# Nanobody mutants against a DUF1320 protein

The target is a DUF1320 domain-containing protein from Thiotrichaceae.

Target sequence: MSYTSKDEIISFYDAAEMEDVTDAHINLIINQTDELINSYLAPTGRYLLPLDPVPNLIKTIATDIARWEVVSDGRIYDELRLKGLETRYNNGLKLLQAINAGTLSLNGHEQSNAIISYVSPARIFTQETLESF

Starting nanobody and first reference, numbered sequentially: QVQLQESGGGLVQPGGSLRLSCAASGDTSNIYKIGWYRQAPGHQRELVAVKSVNLPPGYTESVKGRFTISRDNARKMVYLQMNSLKPEDTAVYYCNARAIRYIAGRLKIYNYWGQGTQVTVSS

Folding the sequences together gives this model.
């Protein structure tokens, strides 16, 4: 199960830009990207991994990260297009950090059977203390 | 400009280990991806291992679990630890680095290669 696909990655580029990139290289990048995304989600304990179905946000993040990682040397790229991709790549990483921190949730994909301890008063105090500053 | 120089290759018996080193020099500040490739006689160069700034290391399937890529930013060194070596690992190993530079307002991506180091695994 992969969060993005070869077709979604290569559609950003024209054929000349992709000349030296093999399918094996693209597949390796897809696997690295899946591993990265899962490494942000797994510590939360909120999600059954790999995510299935893949949330649209995760597909977009995976595609943007993988597209950036495919960038090849020695070619002249459209500068505005590449700057846009760099921005999307960095924003994708920030979104994963937010999911990891719990400030952004993948609604509809969370596990429903988390073990609940009685920490509601402590959690409320901690949240109010941090947020009141 | 970046220069890469590999070392640490040699002759080793099956099951043995080697650690390849790659010294980077020049303007290394914008390197965002490092890797190792190899080429056996009569074959095309193939990817072995890569590590970019934000992604976990990636390995071709034939070396996964046996090889480890790492880097020392302070010393500008890249390493490939190769364990449980097999005759099929015999090849010239190349260090690779990719850098992003902004030149005259344009984004350029550069790909640098070392000269290679021979690894031979035979009894």
């Amino acid at each position: 199960m992969s969060y993005t696909s070869k077709d979604e990655i290569i559609s950003f580029y024209d054929a000349a830009e992709m000349e030296d990139v093999t399918d094996a290289h693209i597949n390796l990048i897809i696997n690295q990207t899946d591993e990265l995304i899962n490494s942000y989600l797994a510590p939360t304990g909120r999600y059954l991994l790999p995510l299935d179905p893949v949330p649209n946000l995760i597909k977009t993040i995976a595609t943007d990260i993988a597209r950036w990682e495919v960038v090849s040397d020695g070619r002249i790229y459209d500068e505005l297009r590449l700057k846009g991709l760099e921005t999307r790549y960095n924003n994708g990483l920030k979104l994963l950090q937010a999911i990891n921190a719990g400030t952004l949730s993948l609604n509809g994909h969370e596990q429903s059977n988390a073990i609940i301890s009685y920490v509601s008063p402590a959690r409320i105090f901690t949240q109010e203390t941090l947020e009141s500053f | 400009q970046v220069q890469l120089q590999e070392s640490g290759g040699g002759l080793v018996q099956p099951g043995g280990s080697l650690r390849l080193s790659c010294a980077a020099s020049g303007d290394t500040s914008n390197i965002y991806k490092i890797g190792w490739y190899r080429q056996a006689p009569g074959h095309q160069r193939e990817l072995v291992a890569v590590k970019s700034v934000n992604l976990p290391p990636g390995y071709t399937e034939s070396v996964k679990g046996r090889f480890t890529i790492s880097r020392d930013n302070a010393r500008k060194m890249v390493y490939l630890q190769m364990n449980s070596l097999k005759p099929e690992d015999t090849a010239v190993y190349y260090c690779n680095a990719r850098a992003i530079r902004y030149i005259a307002g344009r984004l350029k991506i550069y790909n640098y290669w070392g000269q290679g180091t021979q690894v031979t695994v035979s009894s």

All structures here are modeled, and every effect on binding is a prediction drawn from them, not a measurement.

## G58T and Y102F

Here G58T with Y102F sharply lowers predicted binding. In the reference, nanobody G58 in CDR2 just grazes target L28 and Q32, while Y102 in CDR3 hydrogen-bonds to target E86. The mutant has no reliable pose to inspect. Threonine adds bulk where there was no side chain and phenylalanine lacks the bonding hydroxyl, so either could be responsible.

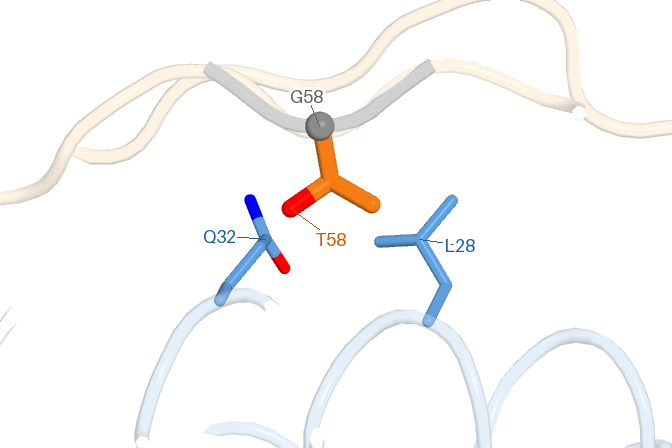
G58T overlaid on the reference pose near target L28 and Q32, with the old side chain gray, the new one orange and target residues blue. Only one of the repeated predictions is pictured each time, with dashes for its possible hydrogen bonds; a bond that most other predictions lack is treated as absent in the text.

## N54V and R106L

Of the two, the reference and the N54V/R106L mutant, the better predicted binder is the mutant. In CDR2, N54 hydrogen-bonds to target Y89 and rests against L93. V54 gives up the bond but contacts target L36, Y89 and L93, a patch that plausibly suits a nonpolar side chain. In CDR3, R106 only brushes target E79, whereas L106 packs against target I76.

The pose shifts: nanobody Y102 meets target E79, and nanobody G105 and L107 form backbone hydrogen bonds with target E79 and Y77, respectively. Neither mutation can be credited alone, and both enter the new reference.

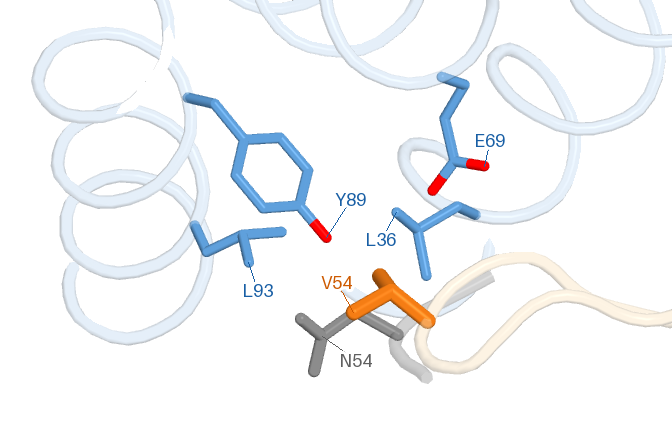
N54V with target L36, E69, Y89 and L93.

## K33L and L106Y

K33L with L106Y probably impairs binding severely, according to the model. Nanobody K33 in CDR1 hydrogen-bonds to target S72 and the E69 backbone and forms a salt bridge with D73. Leucine can do none of this, and tyrosine puts a larger ring where L106 meets target I76. No dependable pose emerges, so the lost charge is only a suspect. The reference stays.

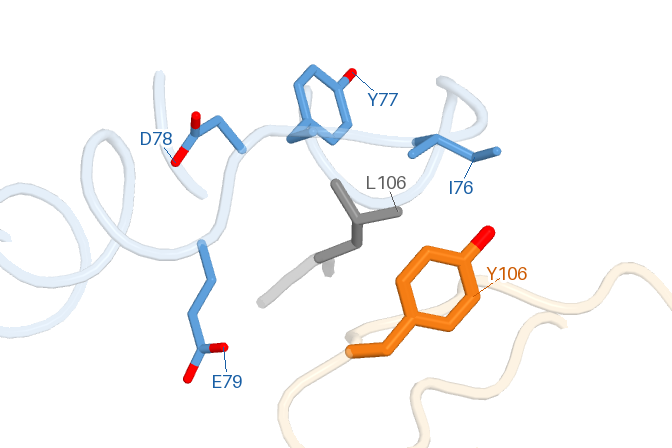
L106Y overlaid on the reference pose beside target I76, Y77, D78 and E79.

## K33H and L107V

I'd call K33H with L107V a heavy loser for predicted binding. Histidine, shorter than lysine and mostly uncharged, holds no consistent contact in place of the bonds to target E69, S72 and D73. In CDR3, V107 keeps the backbone bond to target Y77 but packs against E79 and L82 instead of V71 and Y77. Nanobody V54 also loses target L36. The missing lysine network seems the likelier cause, and neither mutation is kept.

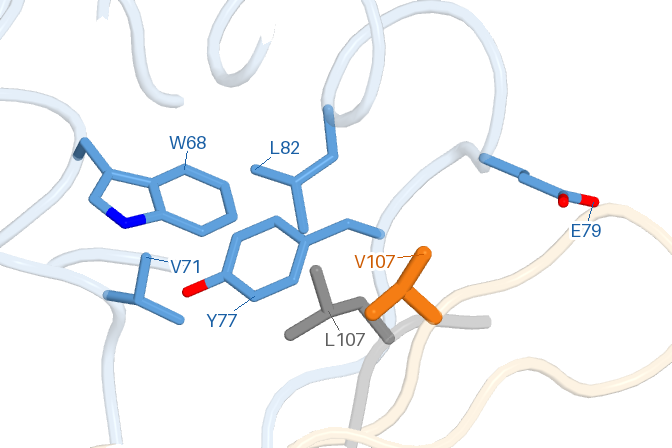
L107V among target W68, V71, Y77, E79 and L82.

## R98K and L107R

Here R98K with L107R greatly reduces predicted binding. R98 in CDR3 hydrogen-bonds to the backbone of target S72 and D73, while K98 merely leans on S72. R107 reaches target L82 and K83 and forms a salt bridge with E86, but gives up the backbone bond to Y77.

Nanobody Y102 and G105 lose their contacts with target E79, and L106 leaves target I76. One new salt bridge apparently cannot make up for a displaced loop, and the reference stands.

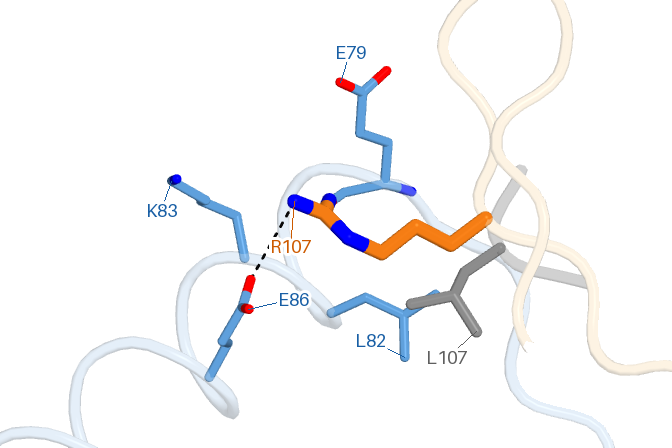
L107R near target E79, L82, K83 and E86, with the old binder laid onto the new pose.

## G58R and K108W

Between the reference and the G58R/K108W mutant, the reference is by far the better predicted binder. Unlike glycine, R58 reaches deep, touching target L28 and I29, hydrogen-bonding to Q32 and forming salt bridges with E69 and D73. In CDR3, K108 skims target R75 and I76, while W108 lies against E79.

The pose moves, adding contacts with target W68, L80 and K83. However, nanobody P56 loses target L36, and Y102 and G105 lose their contacts with target E79. The new interactions seem to come at the cost of a better overall fit.

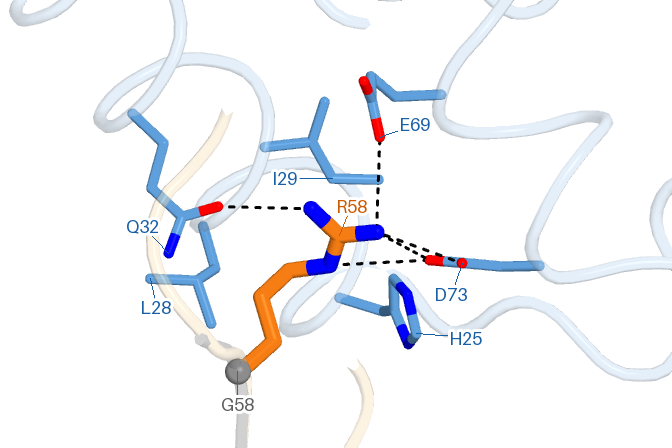
G58R with target H25, L28, I29, Q32, E69 and D73, the old binder laid onto the new pose.

## K33T and L107W

K33T with L107W probably weakens binding drastically, as modeled, and is dropped. No credible pose is found. Threonine lacks the reach and charge that tie lysine to target S72 and D73, and tryptophan may crowd the space L107 fills against target V71 and Y77.

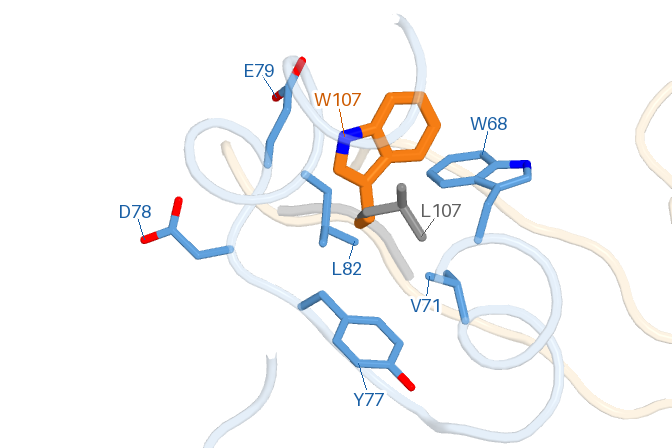
L107W overlaid on the reference pose among target W68, V71, Y77, E79 and L82.

## P56S and G105F

I'd call P56S with G105F a major loser for modeled binding. The P56 ring in CDR2 packs against target Q32, E35 and L36. Serine keeps the backbone bond to Q32 and adds a hydrogen bond to E35, but loses the packing. F105 only grazes target L80 and K83, without glycine's backbone bond to E79.

In the shifted pose, nanobody L107 also loses its bond to target Y77, despite some new packing nearby. Proline and glycine may both help shape their loops, and the reference keeps them.

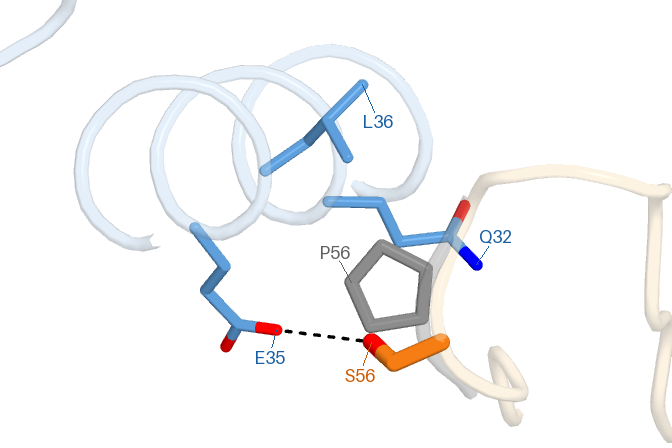
P56S against target Q32, E35 and L36.

## L107V and I109V

Here L107V with I109V raises predicted binding. V107 retains the backbone bond and packing with target Y77, and exchanges V71 for E79 and L82. V109 preserves isoleucine's contacts with target V71, S72, G74 and R75, including the backbone bond to R75. Nanobody K33 and I100 gain packing against target S72.

Smaller, strand-favoring valines may let CDR3 sit more snugly, though their effects are not separated. The result also suggests that K33H drove the earlier K33H/L107V loss. This mutant becomes the reference.

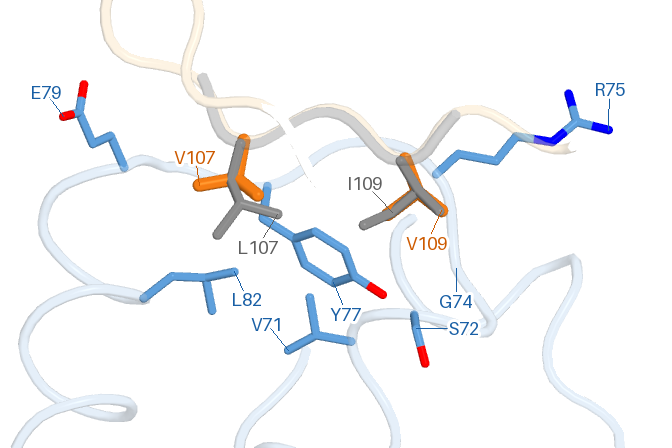
I109V and L107V along target V71, S72, G74, R75, Y77, E79 and L82.

## L55F and Y102R

Of the reference and the L55F/Y102R mutant, the reference is expected to bind better. L55 in CDR2 packs against target Q32, L36 and E69, and F55 adds target I29, T33 and I65. R102 turns the hydrogen bond with target E86 into a salt bridge and still touches E79, but loses K83.

Nanobody K33 gains a salt bridge with target E69, while nanobody Y32 and G105 lose hydrogen bonds to target Y89 and E79, respectively. With gains on one side and losses on the other, the contacts do not clearly explain the decline.

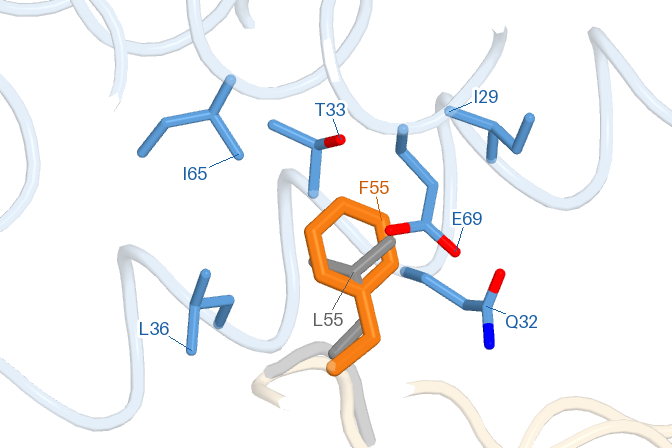
L55F among target I29, Q32, T33, L36, I65 and E69.

## S52G and G58I

In the model, S52G with G58I probably impairs binding badly, so the reference holds. The mutant cannot be placed with confidence. Glycine removes the CDR2 hydroxyl that bonds to target E69, and isoleucine adds a branched side chain beside target L28 and Q32. Either could unsettle CDR2.

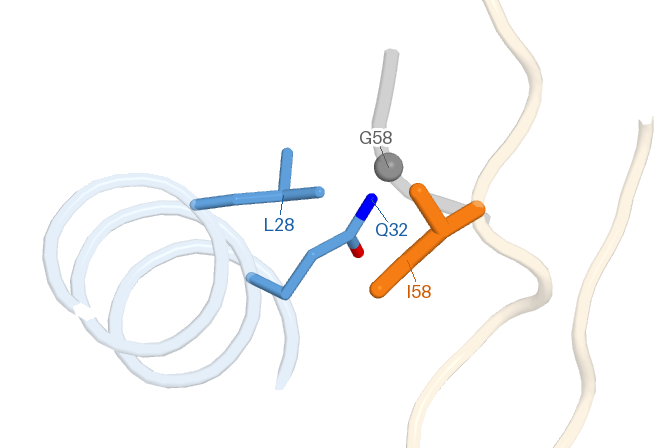
G58I beside target L28 and Q32.

## K33G and Y59R

I'd call K33G with Y59R a big loser for predicted binding, and it is set aside. Glycine removes the side chain that engages target S72 and D73, while arginine replaces a CDR2 tyrosine that scarcely reaches target L28. There is no trustworthy pose, but the lysine has much more to lose.

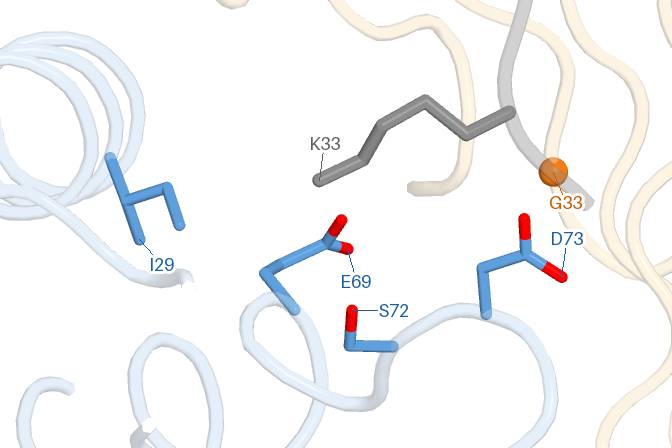
K33G near target I29, E69, S72 and D73.

## L55I and L106K

Here L55I with L106K cuts predicted binding steeply and is not kept. The reference leucines pack against target Q32, L36 and E69 (position 55) and I76 (position 106), but neither replacement holds a stable contact. The pose shifts, and nanobody Y32 loses its hydrogen bonds to target E69 and Y89. Isoleucine's branching near the backbone may fit poorly, or lysine's charge may be unwelcome beside target I76.

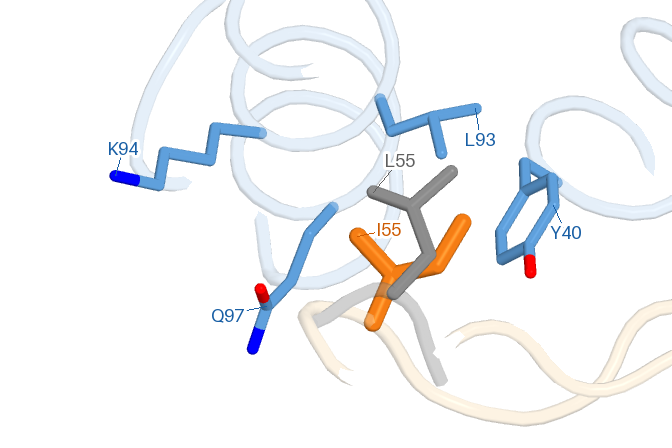
L55I with target Y40, L93, K94 and Q97, the old binder laid onto the new pose.

## L106S and K108N

Of the two, the reference and the L106S/K108N mutant, neither is predicted to bind noticeably better. S106 trades packing against target I76 for glancing contact with I76, Y77 and E79. N108, like lysine, only skims target R75 and I76, and nanobody V107 loses its packing against target Y77. Both mutated positions appear to tolerate small polar residues, but the reference is unchanged.

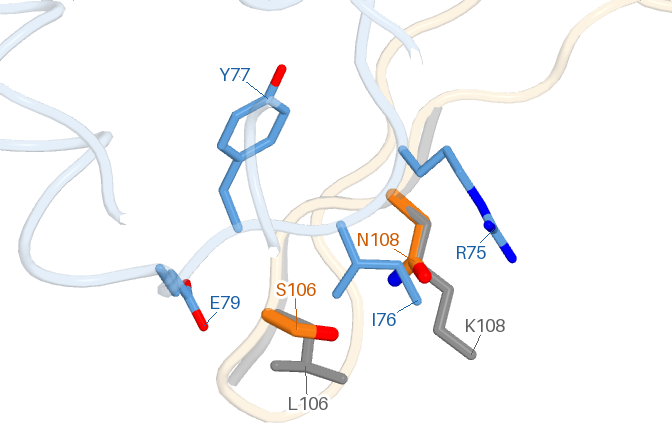
L106S and K108N beside target R75, I76, Y77 and E79.

## K33R and G58N

K33R with G58N probably harms binding greatly, by prediction, and the reference remains. No convincing pose forms. Arginine keeps the positive charge, but its broader tip may not fit at target S72 and D73. Asparagine adds a side chain near target L28 and Q32, where glycine may be needed, so the cause is unresolved.

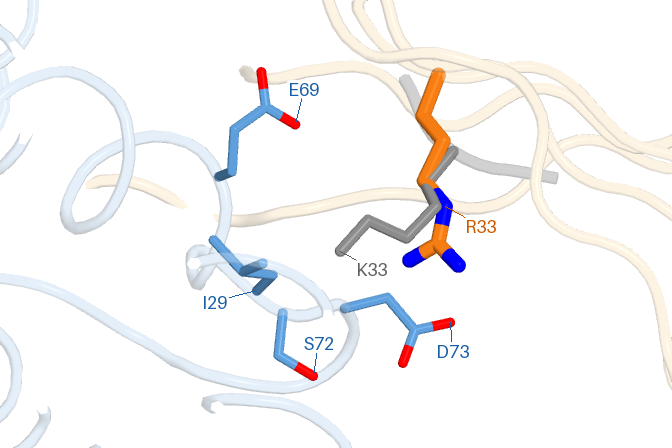
K33R near target I29, E69, S72 and D73.

## What the predictions favor

The best design carries N54V, R106L, L107V and I109V. It has a confidently modeled interface and is predicted to bind far better than the start.

Final nanobody: QVQLQESGGGLVQPGGSLRLSCAASGDTSNIYKIGWYRQAPGHQRELVAVKSVVLPPGYTESVKGRFTISRDNARKMVYLQMNSLKPEDTAVYYCNARAIRYIAGLVKVYNYWGQGTQVTVSS

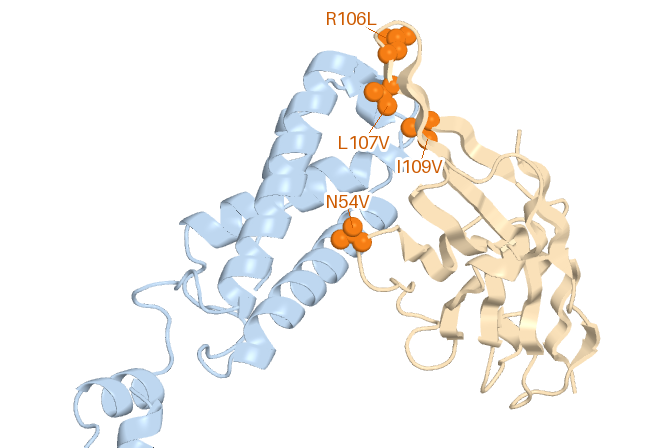
The final complex, with the target pale blue, the binder pale orange and side chains that differ from the start as orange spheres.

Against the target's helices, the predictions favor compact nonpolar CDR2 residues: nanobody V54, L55 and P56 together cover target Q32, L36, Y89 and L93. Nearby, target E69 takes hydrogen bonds from nanobody Y32 and S52, and target S72 and D73 suit the lysine at nanobody position 33, with R98 bonding to the S72 backbone.

Along target R75 to E79, the models favor backbone pairing with CDR3, through glycine at 105 and valines at 107 and 109. Nanobody Y102 adds a ring against target E79 and K83 and a hydroxyl for E86. Nanobody positions 106 and 108 look more forgiving, at least of small polar residues.

The predictions argue against replacing nanobody K33 or G58 and against bulky residues at 105 or 107, although each such mutation comes paired with another. They also caution against adding salt bridges or extra packing at the expense of the CDR3 backbone bonds.